Biochemist: What is the target, and where does the binder sit?

Structural biologist: It is an adenylate cyclase, possibly just one domain. The site combines strands, neighboring loops and a helix, with exposed hydrophobic side chains among charged ones. All structures and outcomes here are computed, so experiments might tell a different story.

Biochemist: The target sequence is: MEIERKFLVNELPQNLDSYPKTRIKQWYITIKPAVRLRERDGVYTFTVKSKGHLVRQEFEMELTQEEFANLFTKVSTHAIDKIRYEISLDNGLTAELDVFLGKHKELNLVEVEFETEEAAHAFTPPAWFGEDVTQEAKYKNNNLALPL

The starting design, a helical minibinder of 69 residues, is: SEEARRAEIEEAFDVLMFFLKRDYDEEEELSPAEARRELEATLDALEGVLRLLLGDAVDPLMAEFRRQQ

This is the structural model for those sequences.
């Protein structure tokens, strides 16, 4: 079970280099449901997410390098290539700021994961968060991987 | 071991197939024909994934799942 809200970004925080960051590349085997291959700092994963916006079911397992290479032959999309920063918020939450590279250069999205739906609904975003796009399908990664 | 990894992958796929069936049964936005086409395309893709990981052992797994439809 994953409970998250997603926002556009009004202004990138200063001192991004002070936060943990990682490079993420990912591809999709299918879009609906989202069947995803991801490479993150040399770790390969296979993920399936159910449909939904705020709340989604998730299946994930780590792949060996050989398994990833074999499954990569089934990829049907462009790579999504992004840098993810983990930014501590005042209330003990963590903002995951995605700065996209390549095709979606200039897109910035920020996500926050919650333990409960009540916490998600109660969350007041800081000023540097922009429009709440949690319900906007076009900002889901599997849709961003589609051509145009 | 290779045997343990195969068992792990088979268990993972059973969980995944359960979630796919639930999503298909709860679909309300697509016509029945559209929903069936998407399910079949998804099953074909996942069979291909499983075959790359498990070889011919995938055949009875897929047959059992389709029998339960």

Each step is compared with the baseline, the best design so far. What happens with Glu26Lys and Leu46Arg?

Structural biologist: The pair ranks far lower, with no reliable pose. Binder Leu46 originally rests against target Val35, while Glu26 grazes target Lys51. Charge on a hydrophobic patch or repulsion between lysines could be responsible.

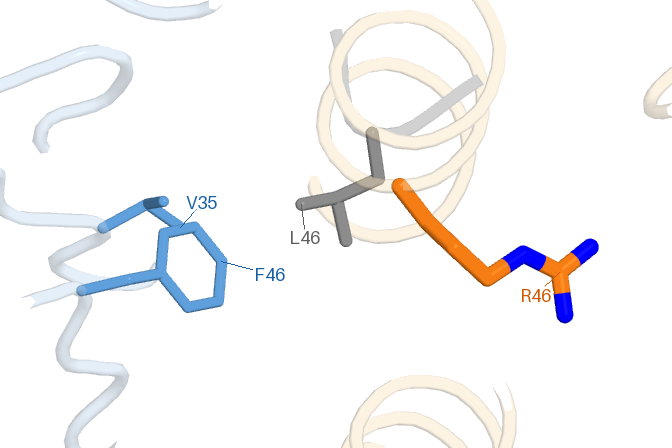
Leu46Arg near target Val35 and Phe46, with the old side chain gray, the new one orange and target residues blue. Throughout, dashed lines are the polar contacts of just the one model drawn; only those that persist from model to model count as bonds in the text.

Biochemist: And Asp23Glu, in the first helix?

Structural biologist: It is predicted to improve binding and becomes the baseline. Aspartate only brushes target Ser50 and Lys51, whereas glutamate lies against Lys32, Pro33 and Lys51. The extra methylene probably helps it reach this positively charged region. Binder Glu8, Ile9 and Glu11 also gain contacts, though some others disappear.

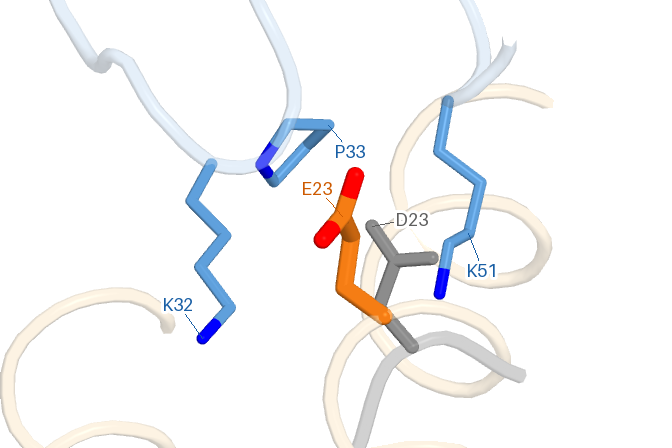
Asp23Glu with target Lys32, Pro33 and Lys51, the old binder overlaid on the new pose.

Biochemist: What about Glu8Gly?

Structural biologist: That is a poorer predicted binder. Glu8 leans on target Met61, while glycine merely skims Phe59. Removing the side chain likely costs both packing and helix stability.

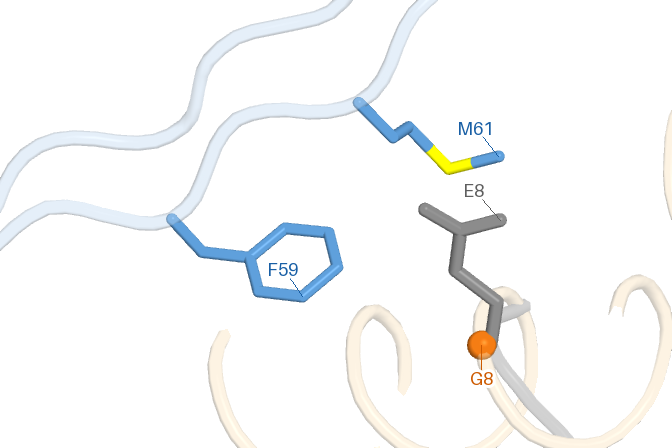
Glu8Gly beside target Phe59 and Met61.

Biochemist: How do Val15Ile and Phe19Tyr fare?

Structural biologist: They rank lower, and the pose shifts. Val15 covers target Val48 and Phe59, and Phe19 nestles among Pro33, Val48, Lys49, Ser50 and Gln57. Neither replacement keeps a stable contact, suggesting little room for added bulk at one or both positions.

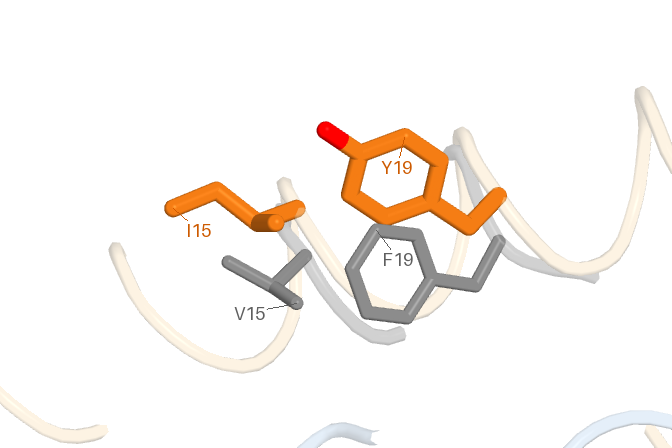
Phe19Tyr and Val15Ile, with the old binder overlaid on the new pose.

Biochemist: And Phe19Leu alone?

Structural biologist: The calculation disfavors it. Leucine holds none of the ring's contacts, and the first helix lets go of target Met61. Hydrophobicity alone seems insufficient, and phenylalanine's flat shape probably matters.

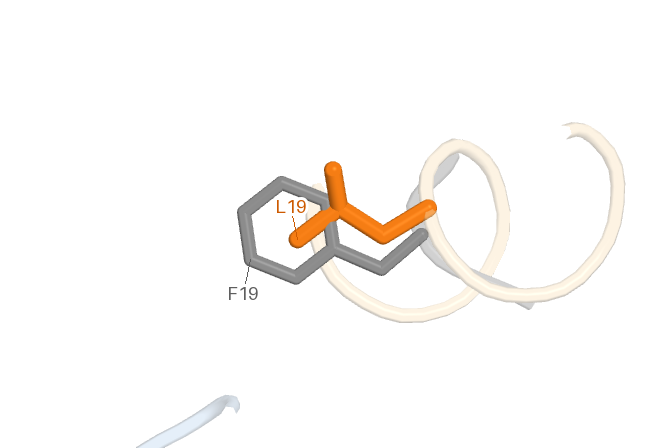
Phe19Leu, with the old binder overlaid on the new pose.

Biochemist: What comes of Arg5Phe, Glu8Leu and Thr42Gln?

Structural biologist: They are expected to reduce affinity sharply, and no dependable pose emerges. In the baseline, Arg5 forms a salt bridge with target Glu67 and a hydrogen bond to the Glu62 backbone, Glu8 meets Met61, and Thr42 meets Thr30. Phenylalanine cannot make arginine's polar bonds, but the blame may be shared.

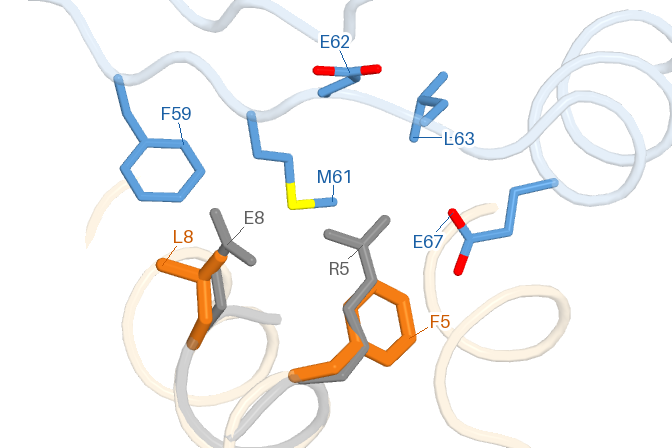
Arg5Phe and Glu8Leu overlaid on the earlier pose, near target Phe59, Met61, Glu62 and Glu67.

Biochemist: What do Glu26Leu and Ala45His do?

Structural biologist: Together they rank far higher and become the baseline. Ala45, in the second helix, has no lasting contact, but histidine reaches target Ile29 and Lys74, plausibly filling empty space. Leu26 trades a salt bridge with target Lys51 for packing against it. This step cannot divide the credit.

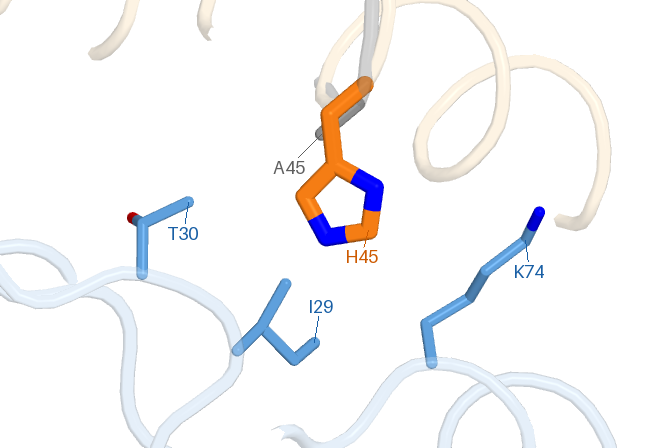
Ala45His with target Ile29, Thr30 and Lys74.

Biochemist: And Leu53His, further along that helix?

Structural biologist: It is predicted to impair binding severely. Leu53 fits against target Glu67 and Leu71, while histidine only grazes Glu67, and binder Leu52 loses Leu71 too. A polar ring apparently suits this hydrophobic spot poorly.

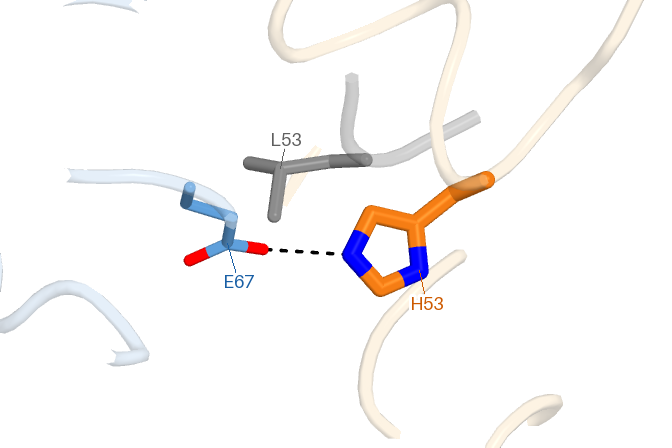
Leu53His near target Glu67, the old binder overlaid on the new pose.

Biochemist: What if Leu26Glu restores the original residue?

Structural biologist: The ranking hardly moves, so the baseline keeps leucine. Both residues lie against target Lys51, and glutamate adds a salt bridge. This points to His45 as the source of the earlier gain.

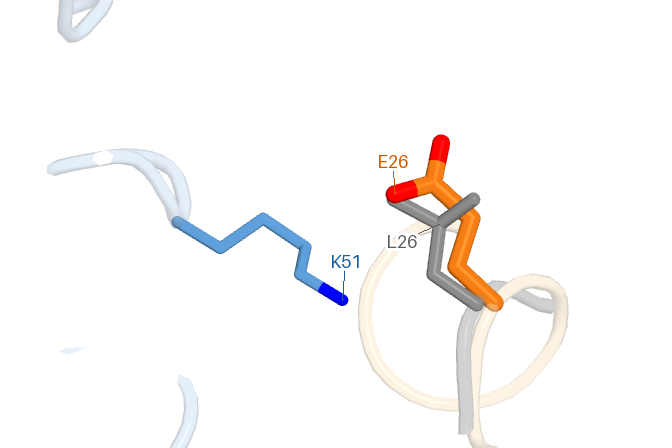
Leu26Glu beside target Lys51.

Biochemist: What about Leu43Ala?

Structural biologist: Predicted binding is essentially unchanged, and the baseline stands. Neither residue at this second-helix position consistently touches the target, which may explain the tolerance.

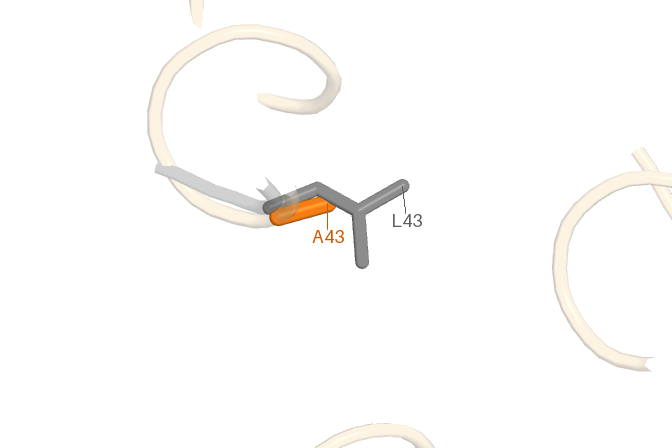
Leu43Ala, with no target residue close enough to show.

Biochemist: And Arg5Glu?

Structural biologist: That is a much poorer predicted binder, without a trustworthy pose. Glutamate cannot donate arginine's hydrogen bond to the target's Glu62 backbone, and it would probably repel Glu67.

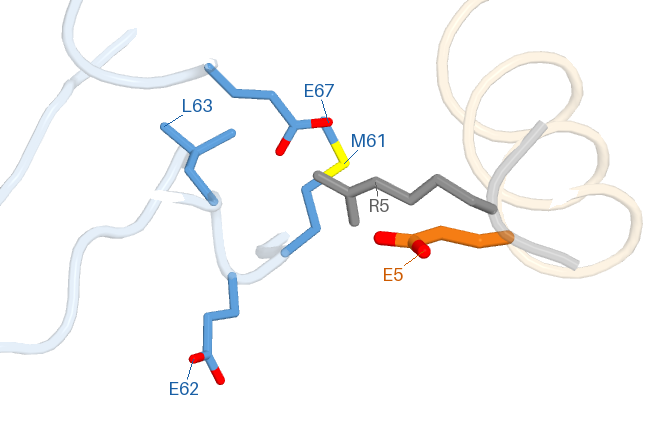
Arg5Glu overlaid on the earlier pose, near target Met61, Glu62, Leu63 and Glu67.

Biochemist: How does Glu23Asp with His45Ala compare?

Structural biologist: The calculation strongly disfavors it. Aspartate gives up target Lys32, Pro33 and Lys51 for a glancing touch on Ser50, and alanine gives up Ile29 and Lys74, just brushing Thr30. Both shorter side chains seem to lack reach, consistent with the earlier steps.

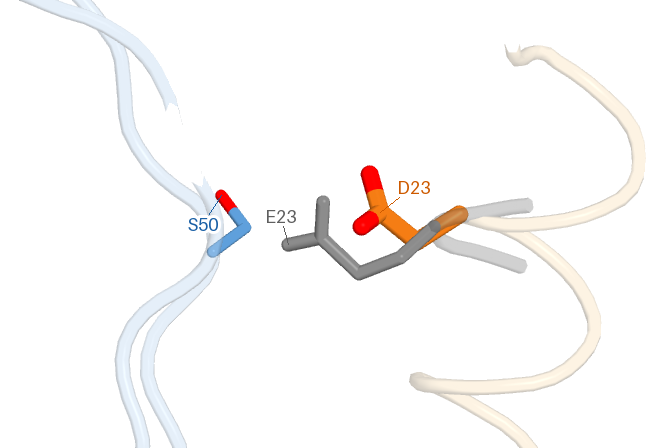
Glu23Asp near target Ser50, the old binder overlaid on the new pose.

Biochemist: What about Glu11Met, Ala12Lys and Val15Trp?

Structural biologist: They rank far lower. All the original residues touch target Phe59. Met11 loses it, while Lys12 and Trp15 keep it, but binder Phe19 and Leu20 leave target Pro33. The larger side chains may lever the helix out of place, though no substitution is isolated.

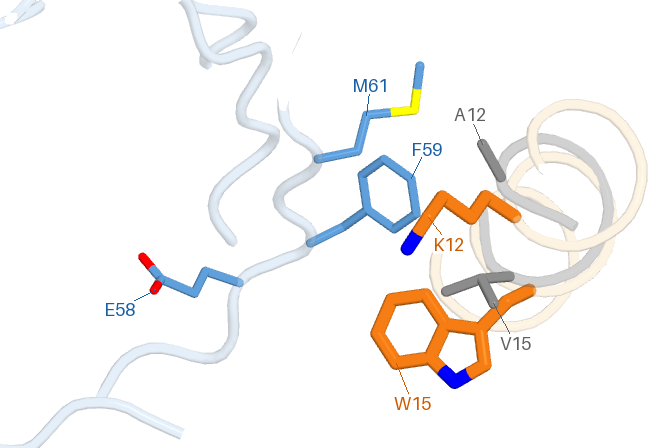
Ala12Lys and Val15Trp near target Glu58, Phe59 and Met61, the old binder overlaid on the new pose.

Biochemist: And Glu11Arg by itself?

Structural biologist: It ranks about level, and the baseline stays. Arginine lies against target Phe59 as glutamate does, so the aliphatic stem probably counts for more than the charge.

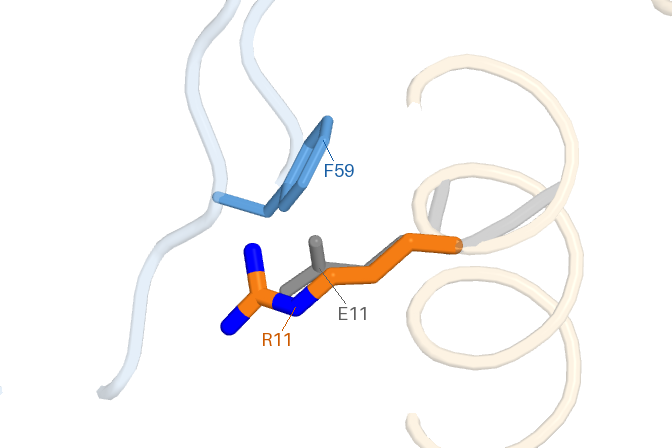
Glu11Arg beside target Phe59.

Biochemist: What follows from Leu16Ala, Leu50Phe and Pro60Glu?

Structural biologist: They are expected to enhance affinity and are carried forward. Ala16 retains leucine's contact with target Val48. Phe50 reaches target Phe46, where leucine has no regular partner. Position 60, in the third helix, stays off the interface. The aromatic pairing is an appealing explanation, but any of these substitutions could contribute.

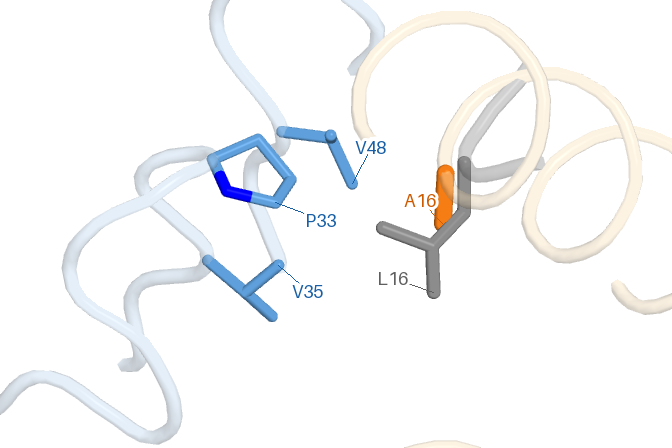
Leu16Ala near target Pro33, Val35 and Val48.

Biochemist: And Ala16Gly with Glu23Leu?

Structural biologist: That pair is predicted to impair binding greatly. Glycine loses target Val48 and only skims Phe59. Leucine meets Ser50 in place of Lys32, Pro33 and Lys51. A floppier helix, the missing negative charge, or both could account for it.

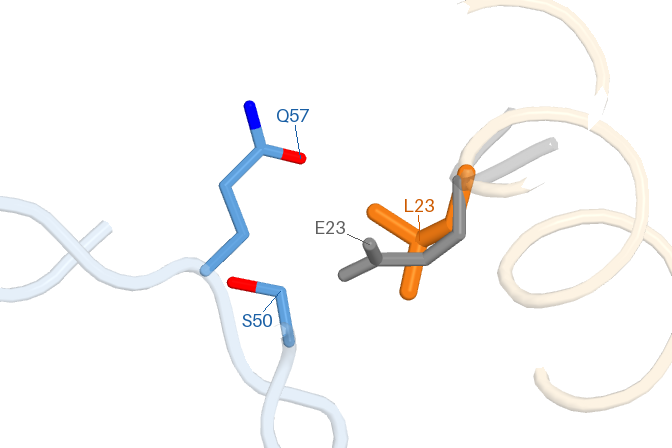
Glu23Leu near target Ser50 and Gln57, the old binder overlaid on the new pose.

Biochemist: What about Glu2Arg, Arg5His and Glu11Arg?

Structural biologist: Expected affinity stays about the same, so they are not kept. Position 2 remains free of the target, and Arg11 still meets Phe59. His5 loses arginine's salt bridge and backbone bond, but it touches and hydrogen-bonds to target Glu67, which may compensate.

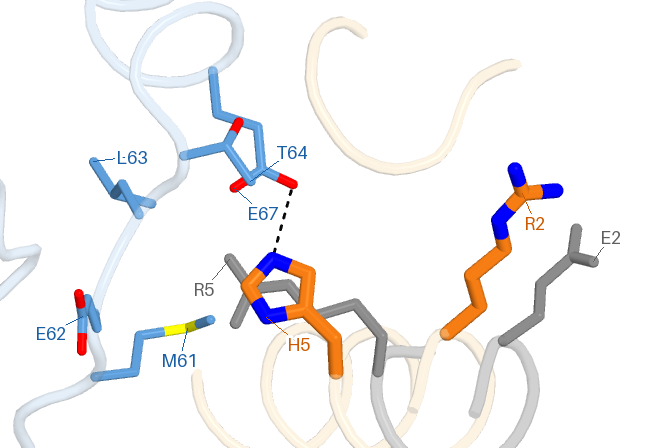
Arg5His and Glu2Arg near target Met61, Glu62, Leu63, Thr64 and Glu67.

Biochemist: Which design is best overall?

Structural biologist: The one carrying Leu16Ala, Asp23Glu, Glu26Leu, Ala45His, Leu50Phe and Pro60Glu. It ranks far above the start, with a confidently predicted interface in which His45 also hydrogen-bonds to the backbones of target Ile29 and Lys74.

Its sequence is: SEEARRAEIEEAFDVAMFFLKREYDLEEELSPAEARRELEATLDHLEGVFRLLLGDAVDELMAEFRRQQ

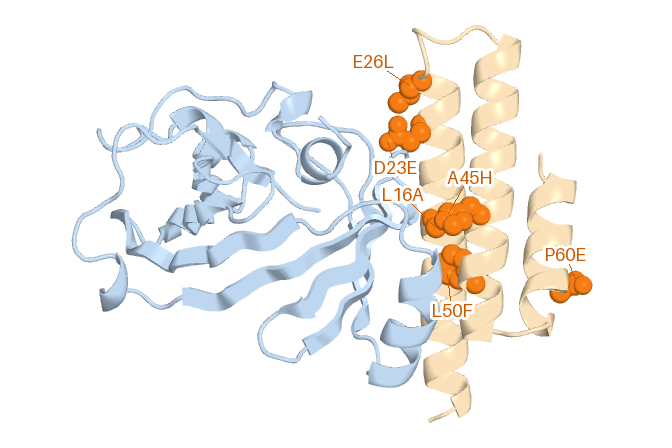
The final complex, with the target pale blue, the binder pale orange and side chains that differ from the start as orange spheres.

Biochemist: So what does this target want from a binder?

Structural biologist: On the first helix, the predictions favor a hydrogen-bond donor at position 5 facing target Glu67, either arginine or apparently histidine. They favor compact residues at 12, 15 and 16 over target Val48, Phe59 and Met61, phenylalanine at 19, and glutamate at 23 between target Lys32 and Lys51.

On the second helix, they favor histidine at 45 against target Ile29 and Lys74, and leucine at 53 against Leu71. Leucine at 46 and phenylalanine at 50 also look suitable, although neither is tested alone. Binder positions 11, 26 and 43 tolerate some variation.

The calculation argues against glutamate at 5, glycine at 8, leucine at 19, aspartate at 23 and histidine at 53. On evidence from combined substitutions only, it also discourages extra bulk at 12 and 15, glycine at 16, tyrosine at 19, leucine at 23 and arginine at 46.